Mutating a nanobody against an FeS cluster biogenesis protein

The target was an FeS cluster biogenesis domain-containing protein from Bacillales, possibly a single domain of it, and the binder was a nanobody (VHH) of 121 residues. All structures and binding effects described here were predicted by computation, and none was measured in an experiment.

Target sequence: MNSETYIDFIFARKAADSGFSQEIDSLLAELFPSKRISWYLDEKVSEGADVVIAEIKGMSPFQNEDEAIEFIEQRAGDTFWEYLQGYKIFIYPNKRGCGSCGTH

Starting design: QVQLVESGGGMVQPGGSLRLSCAASGFELFLSAVSWVRRAPGKGPEWVSTIYGIFGTISYAESVEGRFTISRDNAKNTLYLQMNSLKPEDTALYYCAKAEKKFRHLEFLYWGQGTQVTVSS

Predicted structure:
């Protein structure tokens, strides 16, 4: 089962010298080991914080948002939740119905 | 170490006002989900209000909306609850709590010792 999958995350930490995008890349690689999911990271600077916007897309077995949430909640570590500031999750299952098919 | 210390409770008459403070240490308030939770005599915990993360998104329980205002001073790492138009049913031990941010719910993993608010004539 393949679903078009779009996930946006906003991450933030207290501003530091460097390395936030690399840290987020590592966190996402641990969270999503599938080769069918990839992401783009956009690093921002905001008052006293390093901010990374992650745009994640690809194909997943998730049938709906609840399945994606459950998967992430079971796999994500404390650092992911510490950094997380916002999210959006869109799952579009492949629903090609066969209106005239009567076979197995 | 995460620590939360509430203060500012006391006794007031109905219709009065109080301002609670919560001094936080060991974490950054402006990146966290932090809440006021209260426990009335003989009752379980009741969520009051939350301020979320870098954007400062605020929510209130229906029972206090319009009367209570949550705020924070990020430079002092301190959370506030301004309570106006107090009612006897607001009598409770008020806690400041740091939540673990989950997608659809908050789990309160760190709590202060609480500050008592008593509303009576």
């Amino acid at each position: 089962m393949n679903s078009e999958t779009y996930i946006d995350f906003i991450f933030a930490r207290k501003a530091a010298d460097s390395g936030f995008s690399q840290e987020i890349d590592s966190l996402l690689a641990e969270l999503f080991p599938s080769k069918r999911i990839s992401w783009y990271l956009d690093e921002k600077v905001s008052e006293g914080a390093d901010v990374v916007i992650a745009e994640i897309k690809g194909m997943s077995p998730f049938q709906n948002e609840d399945e994606a949430i459950e998967f992430i909640e079971q796999r994500a570590g404390d650092t992911f939740w510490e950094y997380l500031q916002g999210y959006k999750i869109f799952i579009y299952p492949n629903k090609r119905g066969c209106g005239s098919c009567g076979t197995h | 170490q995460v620590q939360l210390v509430e203060s500012g409770g006391g006794m007031v008459q109905p219709g009065g006002s109080l301002r609670l403070s919560c001094a936080a240490s060991g974490f950054e308030l402006f990146l966290s989900a932090v809440s006021w939770v209260r426990r009335a005599p003989g009752k379980g915990p009741e969520w009051v209000s939350t301020i979320y993360g870098i954007f400062g998104t605020i929510s209130y329980a229906e029972s206090v909306e319009g009367r209570f205002t949550i705020s924070r001073d990020n430079a002092k790492n301190t959370l506030y609850l301004q309570m106006n138009s107090l009612k006897p049913e607001d009598t409770a031990l008020y806690y400041c709590a740091k939540a673990e941010k989950k997608f659809r719910h908050l789990e309160f993993l760190y709590w202060g010792q609480g500050t008592q608010v008593t509303v009576s004539s």

Residues are numbered sequentially along each chain, not by an antibody scheme. Every mutation was made in the binder, on the best design so far, called the current lead.

The starting design met the target with all three CDR loops. In CDR1, E28 formed a salt bridge with target K14, F30 rested on target A49, and L31 lay along target A12, R13 and K14. In CDR2, I54 sat against target Q85 and F55 against target I10. The backbones of binder L31 and I54 both hydrogen-bonded to target Q85.

In CDR3, E100 lay near target D78, K101 hydrogen-bonded to the target backbone, and K102 leaned on target W81. Binder F103 nestled among target F9, I69, I72, E73, W81, L84 and Y87, while binder R104 touched target I69 and formed salt bridges with target E65 and D66.

1. With Y52F in place, the target was predicted to be engaged about as well as by the starting design. The CDR2 tyrosine had made no steady contact, whereas phenylalanine, which lacks its hydroxyl, settled against target Q85. That contact brought no clear benefit, and the starting design remained the current lead.

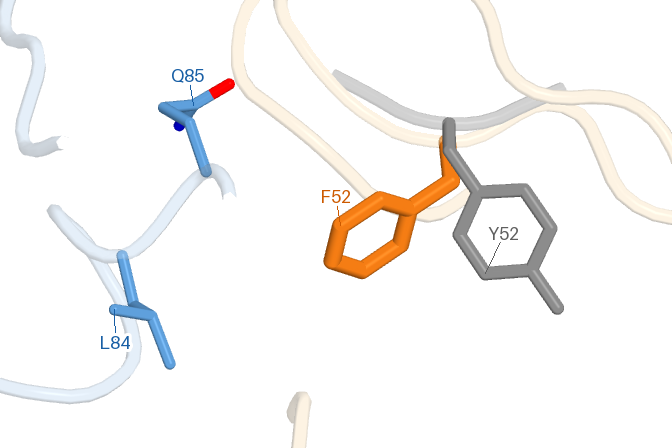
Y52F is shown with target L84 and Q85, with the old side chain in gray, the new one in orange and target residues in blue. Dashes in these pictures mark polar contacts in a single prediction; the description keeps to bonds found in a majority of the models.

2. Judged against the current lead, F103W diminished predicted binding. Phenylalanine had occupied a largely hydrophobic pocket between the target's helices and strands, with its backbone hydrogen-bonded to target Y87. With tryptophan, the binder could not be placed reliably. The larger ring may have been too bulky for the pocket, and the mutation was dropped.

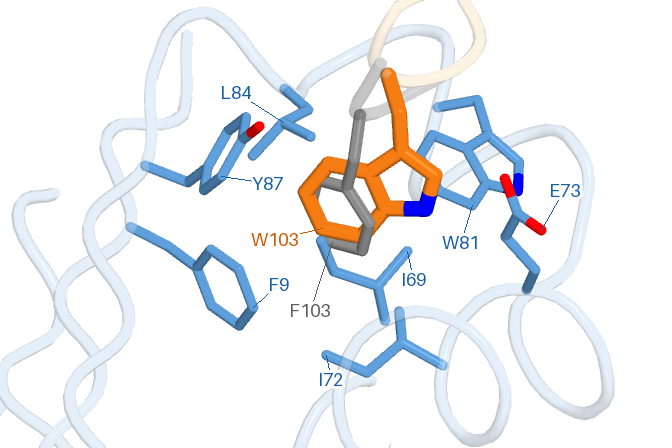
F103W is shown among target F9, I69, I72, E73, W81, L84 and Y87.

3. The computed effect of I54V was unfavorable for binding. Isoleucine in CDR2 had met target Q85 through both packing and a backbone hydrogen bond, but the valine design had no dependable binding geometry. Valine offers the same backbone groups with a side chain one carbon smaller, so poorer packing was a plausible cause. Isoleucine stayed.

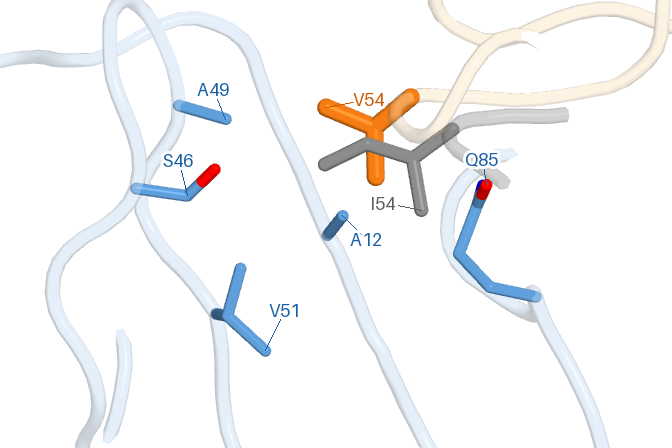
I54V is shown with target A12, S46, A49, V51 and Q85.

4. On this prediction, E28D would make binding weaker. The CDR1 glutamate had lain against target K14 and paired with its positive charge. Aspartate keeps the negative charge but may have been too short to reach, although the modelled complex was too uncertain to confirm this. The current lead was unchanged.

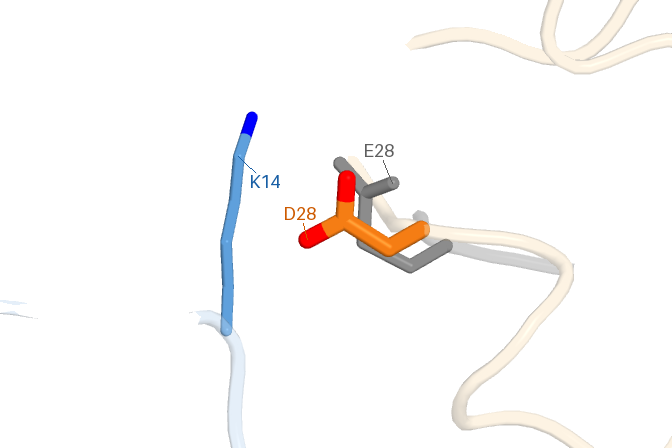
E28D is shown beside target K14.

5. With K101T in place, the modelled binder held the target about as well as the current lead did. The CDR3 lysine had hydrogen-bonded to the backbone of target E82 and L84, while threonine only grazed target W81. Those bonds apparently added little, perhaps because water could satisfy the same groups. The mutation was not carried forward.

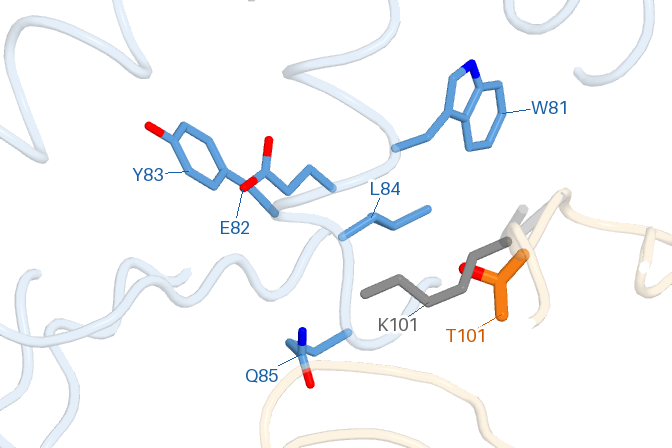
K101T is shown with target W81, E82, Y83, L84 and Q85.

6. Compared with the current lead, G53L conferred poorer predicted binding. Glycine in CDR2 had just brushed target Q85, and adding leucine left the binder's placement in doubt. Glycine takes little room and allows backbone shapes that other residues resist, either of which could have mattered here. It was retained.

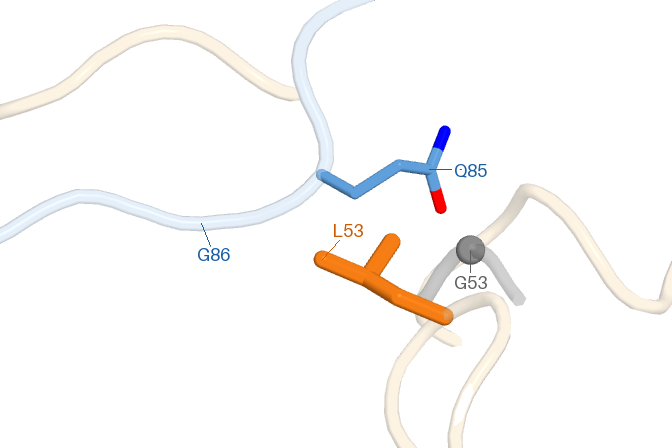
G53L is shown near target Q85 and G86.

7. For K102R, the predicted effect on binding was favorable. Both lysine and arginine lay against target W81, and neighboring binder F103 gained a contact with target F80. Arginine keeps the positive charge but spreads it over a flat group, which may have suited the tryptophan ring better. This design became the current lead.

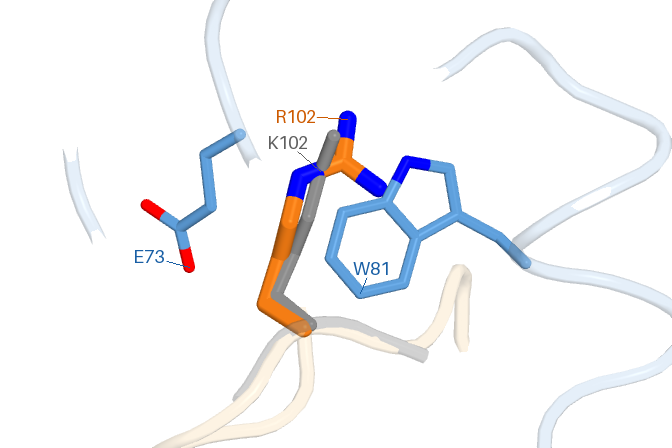
K102R is shown with target E73 and W81.

8. According to the prediction, F103V would make binding much weaker. The phenylalanine ring had reached target residues including F9, I69, I72, F80 and W81, whereas no trustworthy arrangement emerged with valine. A short, branched side chain probably left much of the pocket empty. The mutation was rejected.

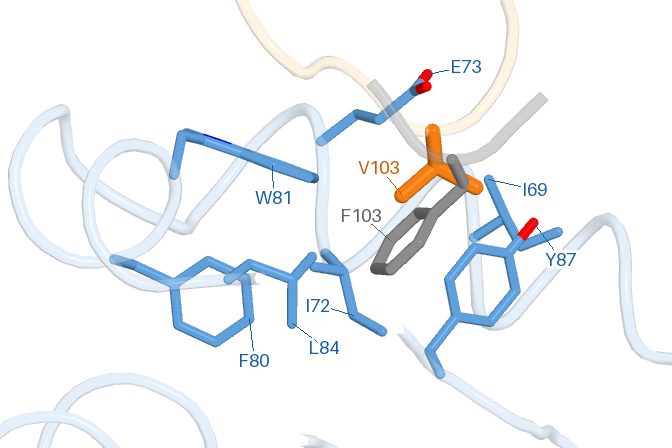
F103V is shown among target I69, I72, E73, F80, W81, L84 and Y87.

9. With H105R in place, binding was expected to match that of the current lead. The CDR3 histidine had no consistent partner, and arginine reached out to form a salt bridge with target E73. The cost of drawing both charges away from water may have offset their attraction. Histidine was kept.

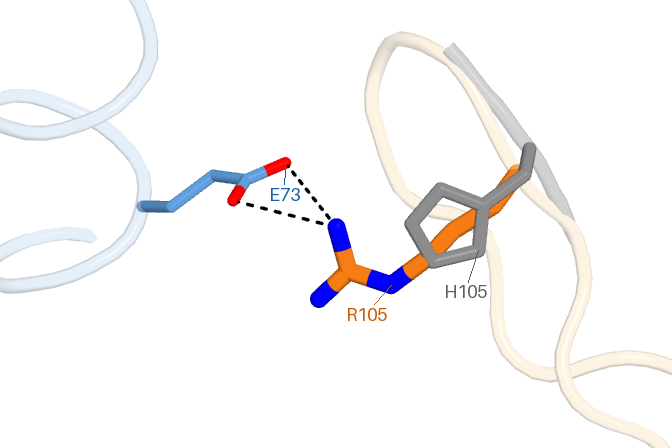
H105R is shown beside target E73.

10. Judged against the current lead, G53E greatly diminished predicted binding. Glycine had made only glancing contact with target Q85, and the glutamate design could not be positioned with confidence. Together with the leucine result, this suggested that the loop tolerated added bulk poorly, with negative charge perhaps a further burden. Glycine stayed.

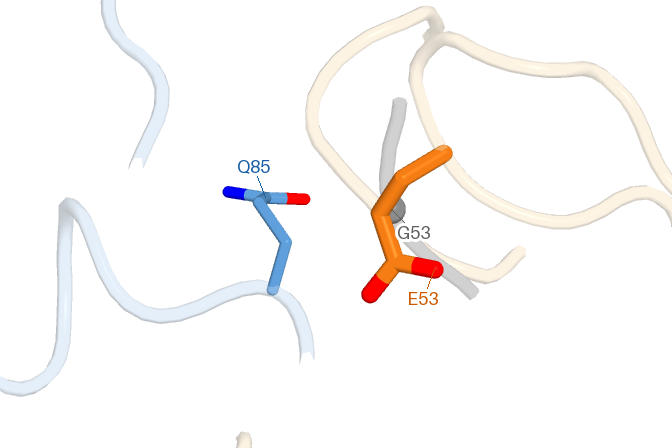
G53E is shown beside target Q85.

11. The computed effect of R102M was strongly unfavorable for binding. Methionine lay against target E73 instead of target W81. Elsewhere, binder F30 lost its contact with target A49, and binder K101 lost hydrogen bonds to the backbone of target W81 and E82. Length without positive charge seemed insufficient at this position, and arginine was retained.

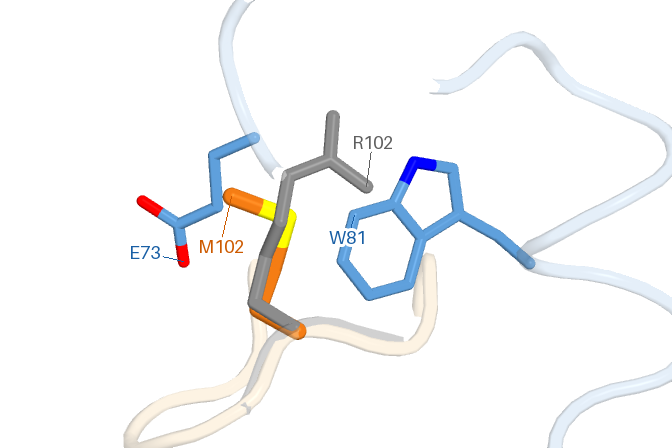
R102M is shown with target E73 and W81.

12. On this prediction, E100R would make binding stronger. The CDR3 glutamate had put a negative charge near target D78, whereas arginine formed a salt bridge with that residue and nestled against both it and target W81. Binder Y52 gained a hydrogen bond to the backbone of target L84, while binder K101 lost its bonds to the target backbone. Turning repulsion into attraction was the likeliest source of the gain. The current lead now carried E100R and K102R.

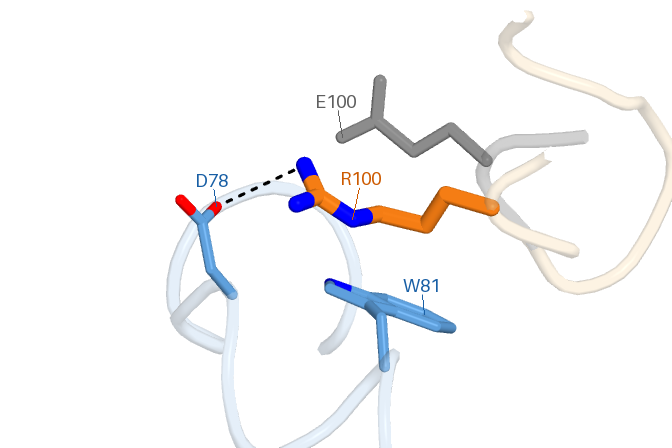
E100R is shown with target D78 and W81.

13. With F103M in place, the target was predicted to be engaged about as well as by the current lead. Methionine kept most of the pocket contacts, though not target L84, and its backbone still hydrogen-bonded to target E73 and Y87. Binder R104 traded its salt bridge with target E65 for a backbone hydrogen bond to target E73, and binder Y52 lost its contacts. Flexible methionine could apparently fit where tryptophan and valine, tried on earlier leads, could not. Phenylalanine stayed.

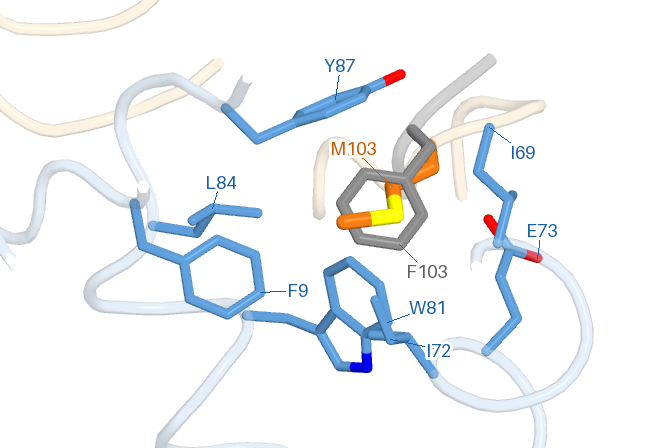
F103M is shown among target F9, I69, I72, E73, W81, L84 and Y87.

14. Set against the current lead, H105R again conferred no clear change in predicted binding. Histidine now skimmed target E73, and arginine once more formed a salt bridge with it. In both backgrounds, an attractive-looking contact earned no advantage, so the mutation was left out.

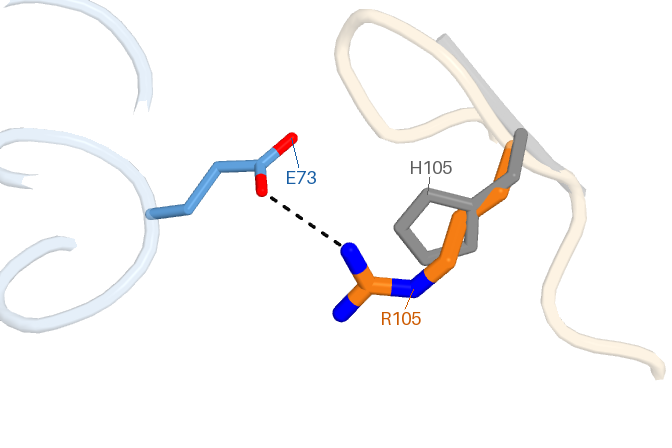
H105R is shown with target E73.

15. For F30L, the modelled effect on binding was unfavorable. The CDR1 ring had rested on target A49, while leucine made only faint contact with target E47 and Q85. Binder Y52 also lost its contacts, and binder R100 no longer packed against target D78. The larger ring may have helped seat the other loops, and it was kept.

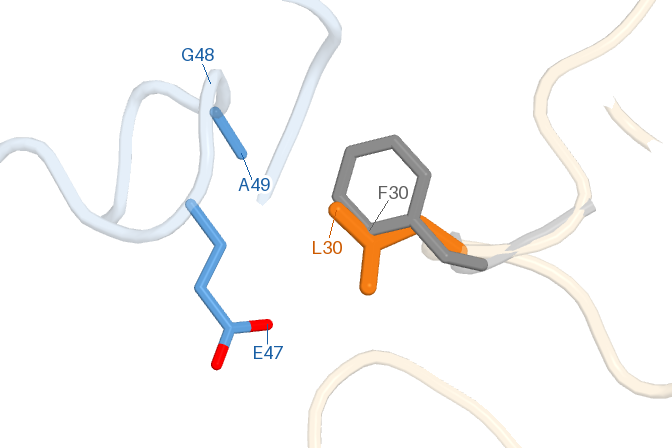
F30L is shown near target E47, G48 and A49.

16. As computed, R102G would make binding far weaker. Removing the side chain left only a trace of contact with target W81, and binder R100 lost its packing against target D78 and W81. Binder K101 regained hydrogen bonds to the backbone of target E82 and L84, while binder Y52 lost its own. Like the methionine result, this pointed to a need for a long, positive side chain. The mutation was discarded.

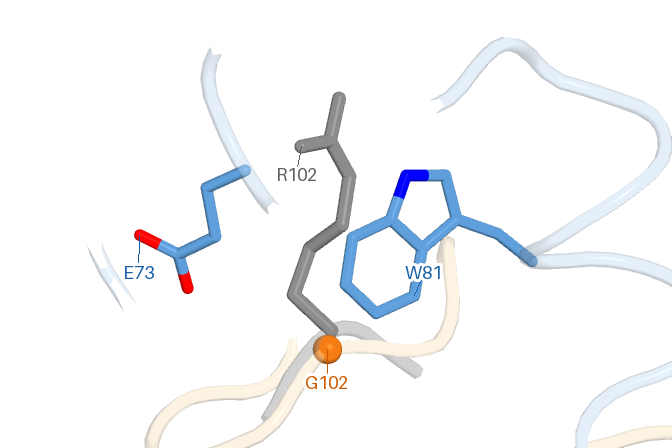
R102G is shown with target E73 and W81.

17. With G53L placed in the current lead, predicted binding was again worse. This time leucine could be seen lying against target Q85, which glycine had scarcely reached. However, binder Y52 lost its contacts with target L84 and Q85, and binder R100 lost its packing against target D78. The added bulk seemed to displace other contacts, so glycine remained.

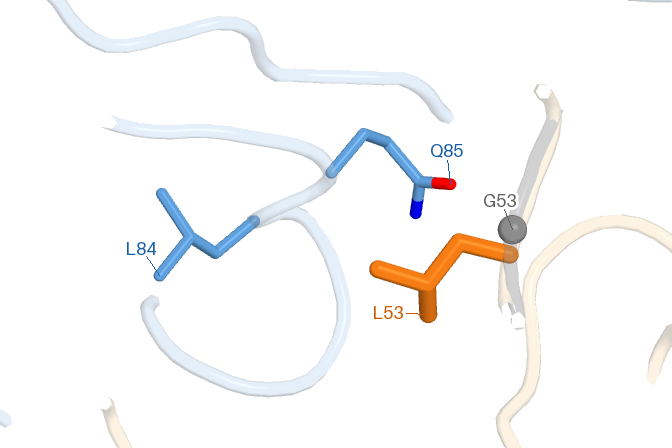
G53L is shown near target L84 and Q85.

18. Judged against the current lead, Y52F improved predicted binding. The ring stayed against target Q85, although the hydrogen bond to the backbone of target L84 disappeared, as did the salt bridge between binder R104 and target E65. These contacts did not explain the gain. The mutation had been neutral before E100R and K102R were present, so its value appeared to depend on the background. This design became the current lead.

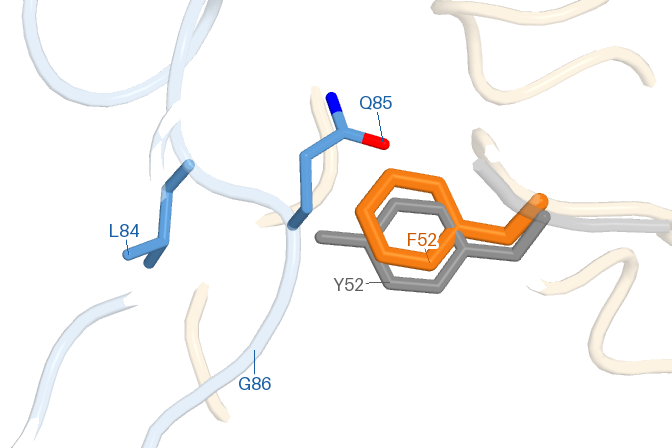
Y52F is shown with target L84, Q85 and G86.

19. The predicted effect of F52N was unfavorable for binding. Small, polar asparagine made no lasting contact where the ring had met target Q85, and binder R100 lost its packing against target D78 and W81. New contacts from binder K101 to target L84 and from binder F103 to target F80 did not compensate. The position seemed to prefer an aromatic ring, and phenylalanine was retained.

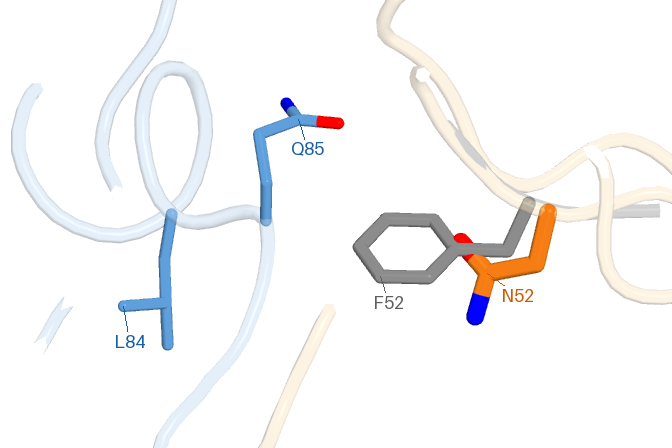
F52N is shown with target L84 and Q85.

The best design overall was design 18, which combined Y52F, E100R and K102R. It was predicted to bind far better than the starting design, and its interface was modelled with confidence.

Final design: QVQLVESGGGMVQPGGSLRLSCAASGFELFLSAVSWVRRAPGKGPEWVSTIFGIFGTISYAESVEGRFTISRDNAKNTLYLQMNSLKPEDTALYYCAKARKRFRHLEFLYWGQGTQVTVSS

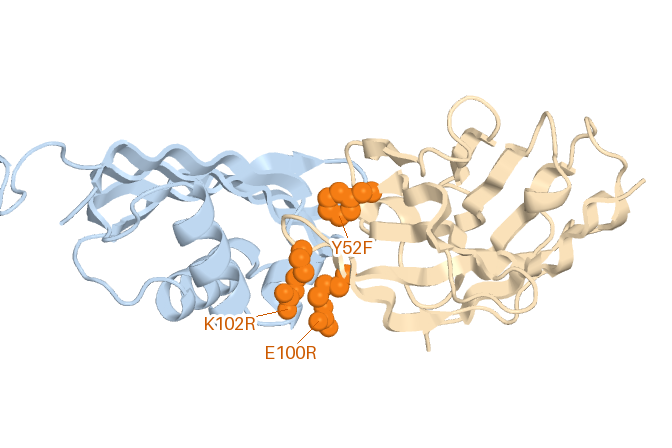
The whole final complex is shown with the target in pale blue, the binder in pale orange and the side chains changed by Y52F, E100R and K102R as orange spheres.

For this target, the predictions favored a CDR3 that set positive charge beside a hydrophobic anchor. Arginine did best at binder position 100, facing target D78, and at 102, against target W81. Position 103 needed a side chain that fitted the hydrophobic pocket, either phenylalanine or methionine. In the binder's other loops, the predictions favored glutamate at 28 to reach target K14, phenylalanine at 30 against target A49, and phenylalanine, glycine and isoleucine at 52 to 54 around target Q85. Binder L31, F55 and R104 also lay in the interface, but their preferences went untested.

The predictions argued against shrinking binder residues 28, 30 or 54, removing the ring at 52, adding bulk at 53, giving up the positive side chain at 102, or placing tryptophan or valine at 103. Polar contacts from positions 101 and 105 made little difference to computed binding.